A binder for this site on archease, a protein from Archaea, faces a surface of mixed chemistry. One target helix sets the acids Glu67, Asp74 and Asp76 among the greasier Leu70, Val71 and Tyr72, while nearby strands put Lys115 in the company of Asp12 and Asp138. Burying such charges costs them their water, so what should a binder offer in return?

Target sequence: MTRFEFFDHTADIGIIAYGRSLEEAFESAALAVFEVMTDTSKIEYKVEVEIEEIGSDLENLLYRWIESLLVYYDSDLLLFGKFKVSIDLNNMTLKGKAYGEKFNPEKHERRTVVKAMTYHEMLISQNDGTYILRFVVDI

Starting binder: MSAARKLSRRKIVRFVRRFAYAVERLLERGKVGLALLFVRLIREILRLAQEAEDDEESDEFYRRLFDRLDRVEGKVRRRRREQERRRRRR

Predicted starting complex, target first:
């Protein structure tokens, strides 16, 4: 008779992001990722960064979009609260802008750090004119 | 100089994140030993990069990267223990 077992458990966070266009959905996904980390309503738009990505497919493009934002956070401690995305599906390219400011511990709530974008449970779909992006981030 | 340093740090971060991803893929394929070697390699590369900067302001940047590597190594070691337990059941 087995009295107990141990198993690995990680507290990852699932996100479902919505948009009336694919671009809006990508913008919503980025906002959700930063909302995991802080209250995005407290982020002022003092800095703009530009991101260009080429993906092998749409899922890879979403992965690269989110990862590029996290690189700026890791390297420069930049928090973003507004995004503008343009996607060219023929070339599978993304041009994005992200707006925010450097993390300030006296201003910005420290919630949970997003360590990585993942392909876990990633799904990109459209239902009744709404784009739906489901994915998991590691914390 | 500040702009150049920021660009270099973004490249270092991108490099570390890509290797961490490769480690995760190796774990999914059961290549635990190879994953451990990658973590060691990345750690050595970061130690060299930190030494090359020789700058107290960079210590926090590298501390965060080493913390990330510690978490990745923890995943590798957990997978190794699981693999060893499964082998003992046979």
């Amino acid at each position: 008779m087995t009295r107990f077992e141990f198993f690995d458990h990680t507290a990852d966070i699932g996100i479902i992001a919505y948009g009336r266009s694919l671009e809006e959905a990508f913008e919503s996904a980025a906002l959700a990722v930063f909302e995991v980390m802080t209250d995005t309503s407290k982020i002022e738009y003092k800095v703009e960064v530009e991101i260009e990505e080429i993906g092998s497919d749409l899922e890879n493009l979403l992965y690269r979009w989110i990862e590029s934002l996290l690189v700026y956070y890791d390297s420069d401690l930049l928090l973003f609260g507004k995004f503008k995305v343009s996607i060219d599906l023929n070339n599978m390219t993304l041009k994005g802008k992200a707006y925010g400011e450097k993390f300030n511990p006296e201003k910005h709530e420290r919630r949970t750090v997003v360590k990585a974008m993942t392909y876990h449970e990633m799904l990109i779909s459209q239902n009744d004119g709404t784009y739906i992006l489901r994915f998991v981030v590691d914390i | 100089m500040s702009a150049a340093r920021k660009l270099s740090r973004r490249k270092i971060v991108r490099f570390v994140r890509r290797f961490a991803y490769a480690v995760e893929r190796l774990l999914e394929r059961g290549k635990v030993g190879l994953a451990l070697l990658f973590v060691r390699l990345i750690r050595e590369i970061l130690r060299l990069a930190q030494e090359a900067e020789d700058d107290e302001e960079s210590d926090e940047f590298y501390r965060r990267l080493f913390d990330r590597l510690d978490r990745v190594e923890g995943k590798v070691r957990r997978r190794r223990r699981e693999q060893e337990r499964r082998r003992r059941r046979r």

The binder meets the site with its first and third helices. Every structure and outcome here is a computer prediction, and none has been measured. Each mutant is built on, and compared with, the reference, meaning the best design so far. Mutations are always in the binder, and the residues they are said to contact are the target's.

Problem: In helix 1, Arg17 forms salt bridges with target Glu67 and Asp74, lies against Leu70 and hydrogen-bonds to the Lys115 backbone. Glu24 and Arg25 have no steady partners. Would Arg17→His, Glu24→Gln and Arg25→Met together be expected to weaken binding?

Solution: Yes, weaker binding is predicted, and the reference stays. The mutant cannot be placed reliably on the target, so no mutation can be singled out.

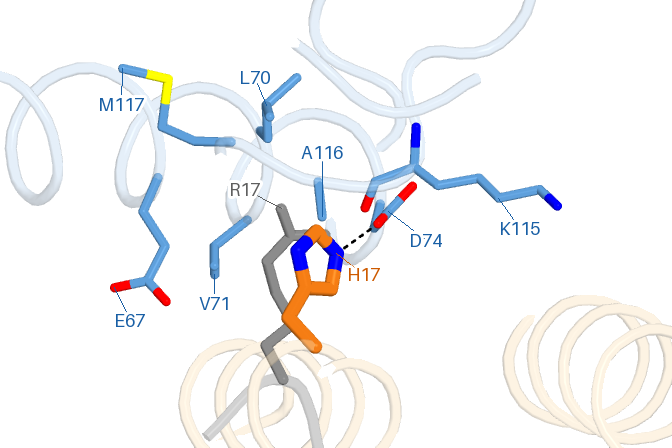
Arg17→His near target Glu67, Leu70, Asp74 and Lys115, with the old side chain gray, the new one orange and target residues blue. The close-ups each come from a single predicted structure, whose polar contacts are dashed; the text counts only contacts that most of the models share.

Problem: Also in helix 1, Val13 rests on target Val71, Asp74 and Ser75, and Tyr21 grazes Tyr63 and Tyr119. Does combining Val13→Ala and Tyr21→His with Arg17→His cost any predicted binding?

Solution: No, a gain is predicted, and all three mutations enter the reference. Ala13 only brushes its old partners. His17 nestles against target Glu67, Leu70 and Val71 and hydrogen-bonds to Asp74, while His21 meets both tyrosines and hydrogen-bonds to Tyr63. Binder Arg18 now pairs with Glu67. Smaller side chains may let the helix settle better, though their contributions cannot be separated.

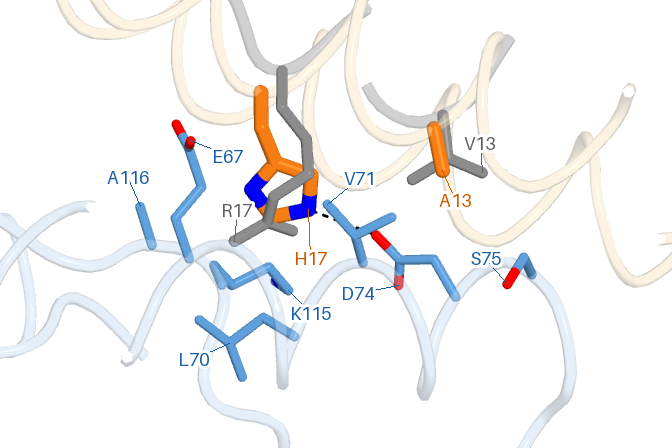
Arg17→His and Val13→Ala beside target Glu67, Leu70, Val71, Asp74 and Ser75.

Problem: His17 hydrogen-bonds to target Asp74, and Leu65 in helix 3 leans on the same acid. Is His17→Phe with Leu65→Asp expected to keep, gain or lose binding?

Solution: It is likely to lose a great deal, and no trustworthy pose emerges. Phenylalanine cannot supply the hydrogen bond, and aspartate would bring one acid near another; either could be responsible.

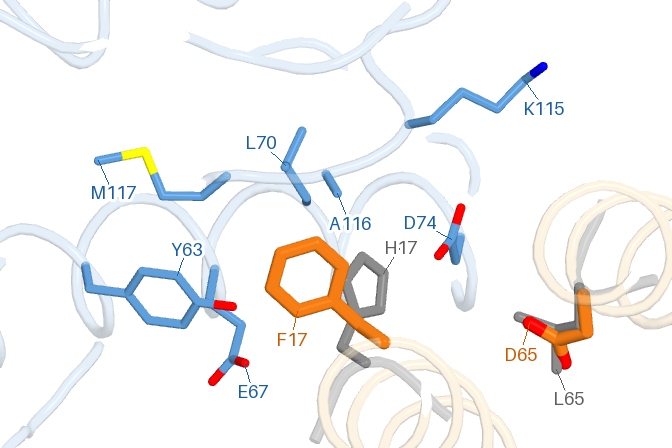
His17→Phe and Leu65→Asp, laid onto the earlier design's pose, near target Glu67, Leu70 and Asp74.

Problem: Along helix 3, Arg68 pairs with target Asp74 and hydrogen-bonds to the backbone of Val114 and Lys115. Lys75 pairs with Asp138, and Arg78 hydrogen-bonds to Thr10. Would one anticipate poorer predicted binding from Arg68→His, Lys75→Tyr and Arg78→Lys?

Solution: Yes, much poorer binding is expected. His68 merely skims target Lys115 and Ala116, Tyr75 hardly reaches Thr10, and Lys78 lies against Asp8. Giving up the salt bridges to Asp74 and Asp138 is a plausible cause.

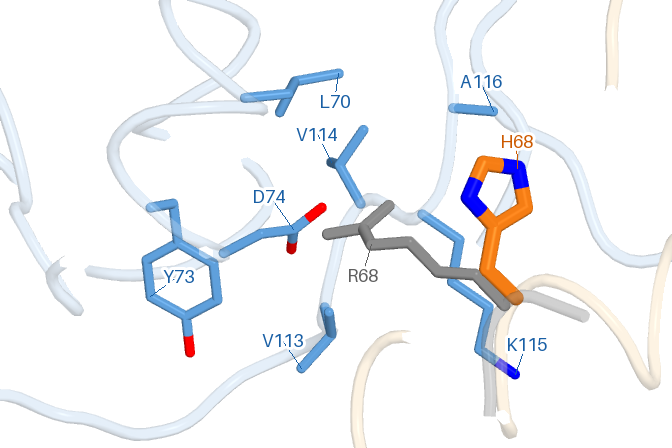
Arg68→His near target Asp74, Val114, Lys115 and Ala116.

Problem: Ala13 sits lightly by target Val71, Asp74 and Ser75. Arg71, in helix 3, pairs with Asp12 and Asp138 and hydrogen-bonds to the backbone of Ala11 and Ile139, while Lys75 shares Asp138. Is there a cost to Ala13→Phe, Arg71→Lys and Lys75→Met?

Solution: Yes, a large loss is predicted, with no dependable pose. A ring at position 13 may crowd the target helix, and methionine cannot form a salt bridge, but neither explanation is tested alone.

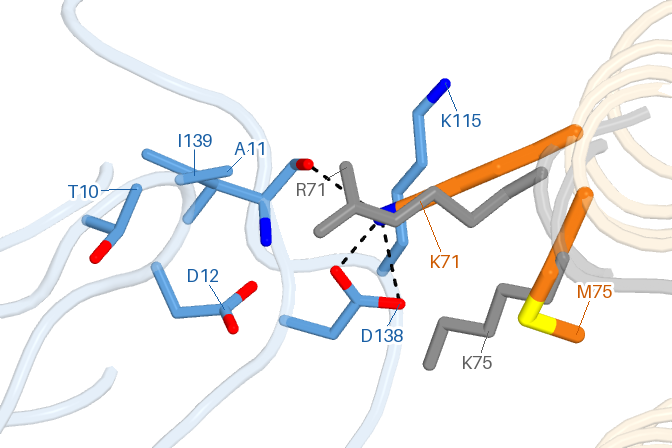
Arg71→Lys and Lys75→Met near target Asp12, Lys115, Asp138 and Ile139.

Problem: Lys75 offers its charge to target Asp138. Is Lys75→Val, by itself, expected to keep, gain or lose binding?

Solution: It is likely to lose heavily. Val75 finds no steady partner, and binder Arg68 abandons target Asp74 for Asp138. A short, uncharged side chain apparently cannot do this lysine's job, and the neighboring charges rearrange.

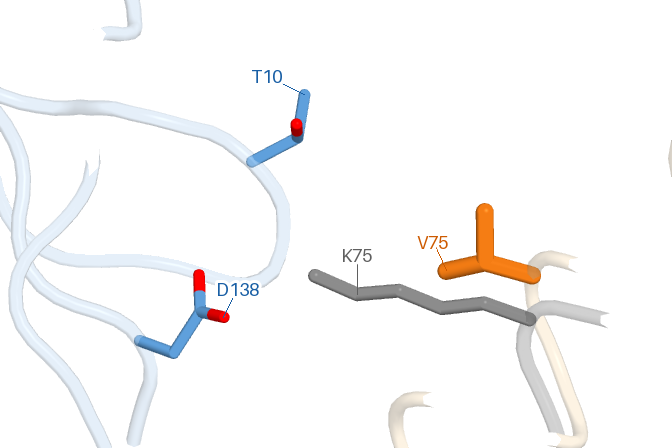
Lys75→Val with target Thr10 and Asp138.

Problem: Binder Arg18 pairs with target Glu67 but sits near the like charge of target Arg64. In helix 3, Glu57 grazes Lys102, and the binder's own Arg64 touches Leu77 and hydrogen-bonds to the Asp74 backbone. Would Arg18→Met, Glu57→Asp and Arg64→Gln be expected to bind less well?

Solution: Yes, far weaker binding is predicted, and the pose is uncertain. Removing two positive charges that face an acidic helix may outweigh any relief from repulsion.

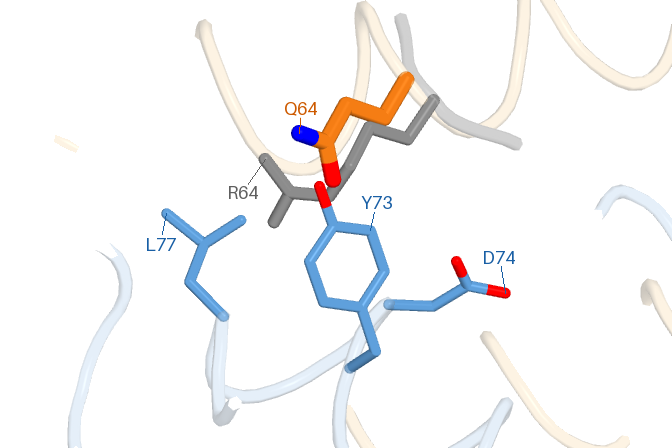
Binder Arg64→Gln beside target Tyr73, Asp74 and Leu77.

Problem: Arg9, in helix 1, just reaches target Ser75, and Lys75 pairs with Asp138. Do Arg9→Leu and Lys75→Gln cost anything?

Solution: Yes, much of the predicted binding is lost. Leu9 remains marginal, and Gln75 holds no steady contact. Given the valine result, position 75 is the likelier cause, which suggests that a neutral polar group is no substitute either.

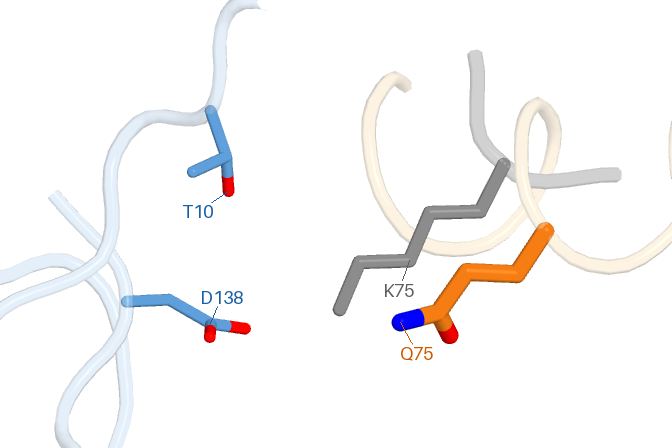
Lys75→Gln with target Thr10 and Asp138.

Problem: Ser8, in helix 1, has no steady partner. Arg71 engages target Asp12, Asp138, Thr10 and the backbone of Ala11 and Ile139. What is the forecast for Ser8→Glu with Arg71→Lys: keep, gain or lose?

Solution: A large gain is likely, and both mutations join the reference. Glu8 makes no steady contact. Lys71 keeps the Asp12 salt bridge and the Ile139 hydrogen bond and lies against Lys115 and Asp138. Its slimmer tip may fit better, or Glu8 may stabilize the binder's arginine-rich helix. The contacts do not settle which. Binder His21 loses its hydrogen bond to target Tyr63, so that bond seems dispensable.

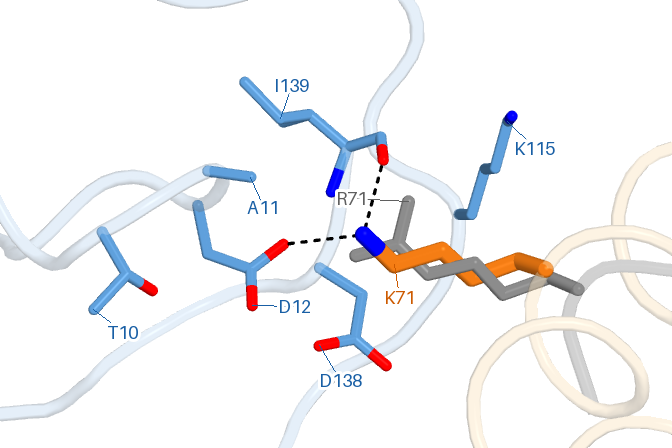
Arg71→Lys among target Asp12, Lys115, Asp138 and Ile139.

Problem: Lys75 still pairs with target Asp138. Would Lys75→Arg be expected to bind less well than the reference?

Solution: Yes, far weaker binding is expected. Arg75 keeps the salt bridge, although binder Lys71 slips off target Lys115. That small shift hardly explains so large a loss, but it appears that this position needs lysine's shape as well as its charge.

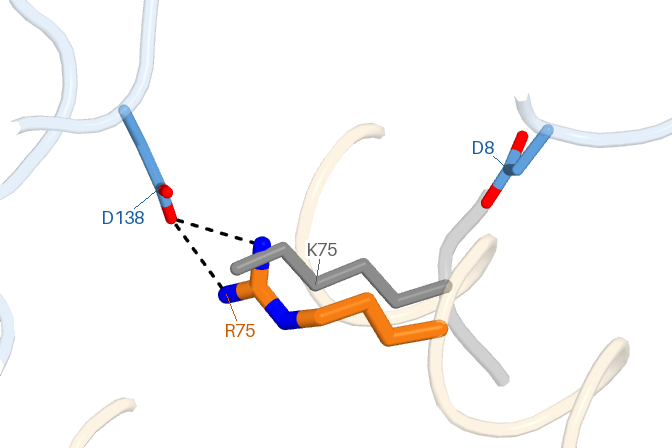
Lys75→Arg with target Asp8 and Asp138.

Problem: Lys6, in helix 1, grazes target Asp76, Ala13 grazes Val71 and Asp74, and Leu65 rests on Asp74. Do Lys6→Arg, Ala13→Phe and Leu65→Arg carry a cost?

Solution: Yes, a steep one is predicted, and no credible pose is found. Both mutants carrying Phe13 fare this way, which is consistent with crowding, although each has other changes.

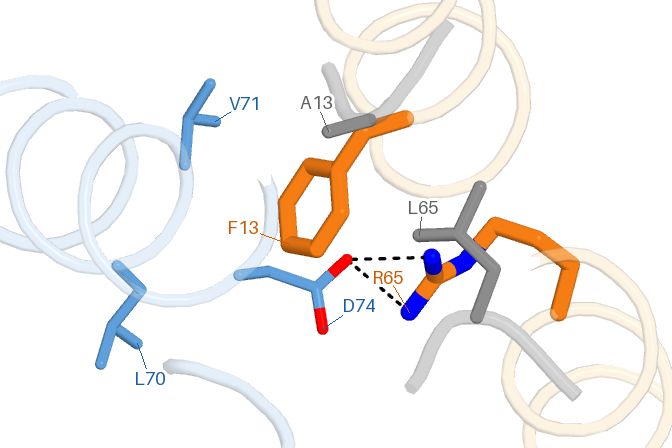
Ala13→Phe and Leu65→Arg near target Leu70, Val71 and Asp74.

Problem: Arg10, in helix 1, pairs with target Asp76 and lies along Val71, Tyr72 and Ser75. His17 hydrogen-bonds to Asp74, and Lys71 binds Asp12 and Ile139. Will Arg10→Gln, His17→Phe and Lys71→Arg keep, gain or lose predicted binding?

Solution: They are likely to lose a lot. Gln10 reduces the Asp76 salt bridge to a hydrogen bond, Phe17 fills its place without hydrogen-bonding to Asp74, and Arg71 touches only Lys115. Polar contacts weaken at each position, so the blame may be shared.

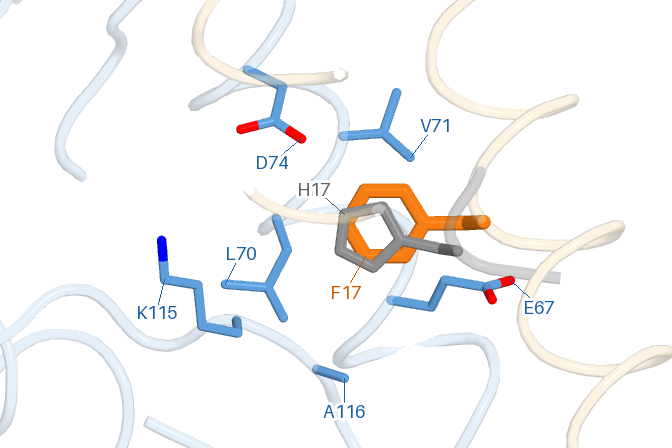
His17→Phe against target Glu67, Leu70, Val71 and Asp74.

Problem: His17 serves target Asp74, Arg18 serves Glu67, and Lys71 serves Asp12 and Ile139. Would the mutant with His17→Phe, Arg18→Val and Lys71→Pro be expected to bind less well than the reference?

Solution: Yes, much weaker binding is predicted. Phe17 again makes no hydrogen bond, Val18 has no steady partner, and Pro71 only leans on target Lys115 and Asp138. Nonpolar contact seems a poor replacement for pairing with these acids, and proline may also distort helix 3.

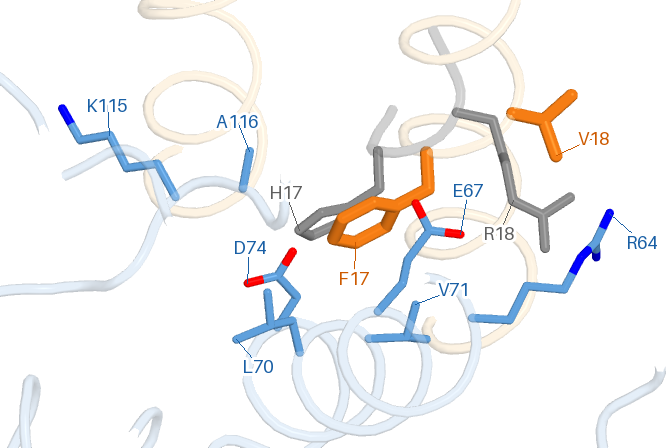
His17→Phe and Arg18→Val near target Arg64, Glu67, Leu70 and Asp74.

Problem: Val72, in helix 3, has no steady contact with the target. Does Val72→Ala cost any predicted binding?

Solution: No, binding is predicted to improve, and Ala72 is carried into the reference. It has no steady contact either, but binder Asp67 gains a salt bridge with target Lys115. The effect is presumably indirect: alanine suits a helix better than valine and may let this one sit more favorably.

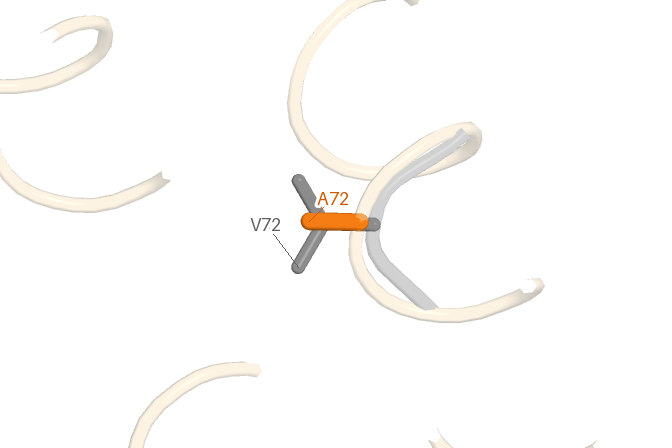
Val72→Ala, with no target residue close enough to be drawn.

Problem: Arg9 skims target Ser75, and Glu24 lies near the like charge of Asp138. Is Arg9→Trp with Glu24→Gln expected to keep, gain or lose binding?

Solution: It is likely to keep about the same predicted binding, so the reference stands. Trp9 still only skims Ser75, and Gln24 has no steady partner. The repulsion removed was probably minor.

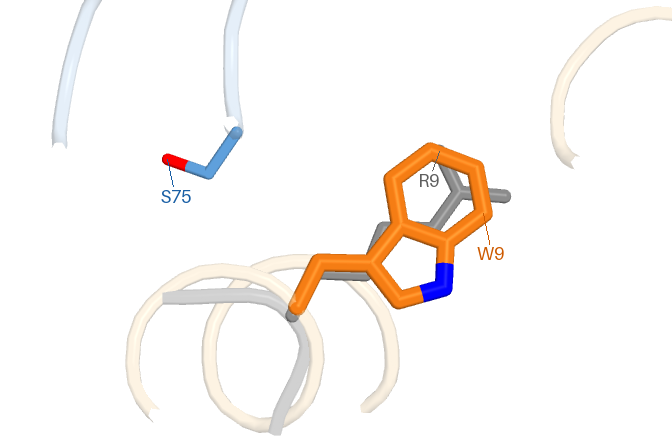
Arg9→Trp beside target Ser75.

Problem: Would Arg9→Trp alone, at that same light contact with target Ser75, be expected to bind less well?

Solution: No, comparable binding is expected, and the reference is unchanged. The large ring makes no closer contact, suggesting a tolerant position at the rim.

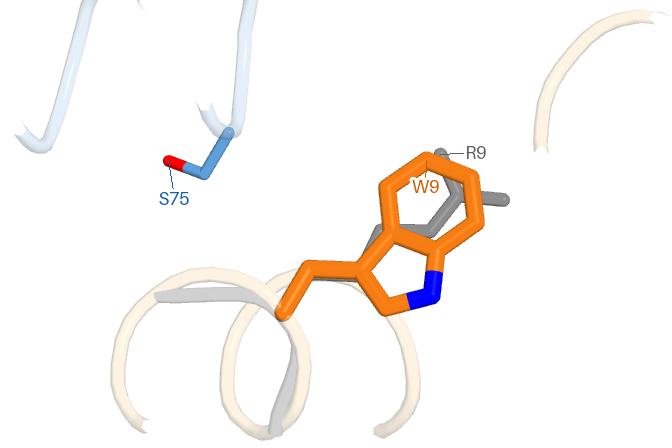
Arg9→Trp, as a single mutation, near target Ser75.

Problem: Arg14, in helix 1, pairs with target Glu53 and Glu67, hydrogen-bonds to Ser68 and rests on Val71. Is there a cost to combining Arg14→Lys with Arg9→Trp and Glu24→Gln?

Solution: Yes, a loss is predicted, and the reference stays. Trp9 now settles on target Ser75, but Lys14 retains only Val71, and binder Asp67 lets go of target Lys115. Since the other two mutations together are neutral, the loss points to Arg14→Lys. Arginine's broad, forked tip can probably span partners that lysine cannot.

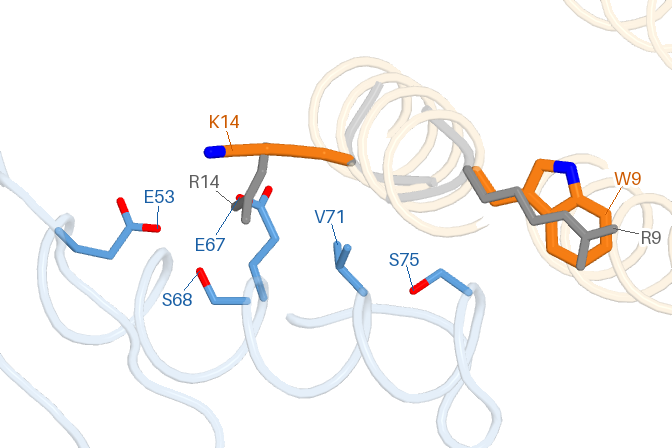
Arg14→Lys and Arg9→Trp near target Glu53, Glu67, Ser68, Val71 and Ser75.

The best design overall carries Ser8→Glu, Val13→Ala, Arg17→His, Tyr21→His, Arg71→Lys and Val72→Ala. It is predicted to bind far better than the start, with a confidently modelled interface.

Final binder: MSAARKLERRKIARFVHRFAHAVERLLERGKVGLALLFVRLIREILRLAQEAEDDEESDEFYRRLFDRLDKAEGKVRRRRREQERRRRRR

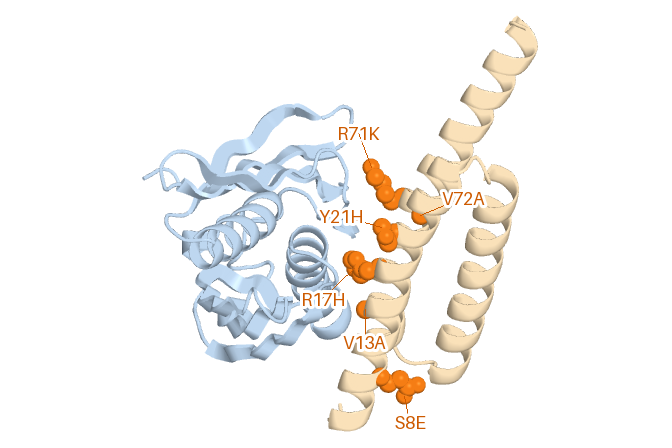
The final complex, with the target pale blue, the binder pale orange and side chains that differ from the start as orange spheres.

For this target, the predictions favor positive side chains matched individually to its acids. On binder helix 1, that means arginine at 14 for target Glu53 and Glu67, supported by Arg10 for Asp76 and Arg18 for Glu67. The best designs also have small alanine at 13, histidine at 17 to cover target Leu70 and Val71 while hydrogen-bonding to Asp74, and histidine at 21 against Tyr63 and Tyr119, though these three arrive as a group.

On helix 3, the predictions favor lysine at 75 for target Asp138 and, less directly, lysine at 71 for Asp12 and Ile139. Binder Arg64 and Arg68 hold target Asp74, and binder Asp67 answers target Lys115, seemingly helped by alanine at 72. Position 9 has room for variation.

The clearest things to avoid are replacing Lys75 or Arg14, even with the same charge. Phenylalanine at 13 or 17, charge at 65 and proline at 71 also appear only in mutants predicted to bind far worse, though always alongside other mutations.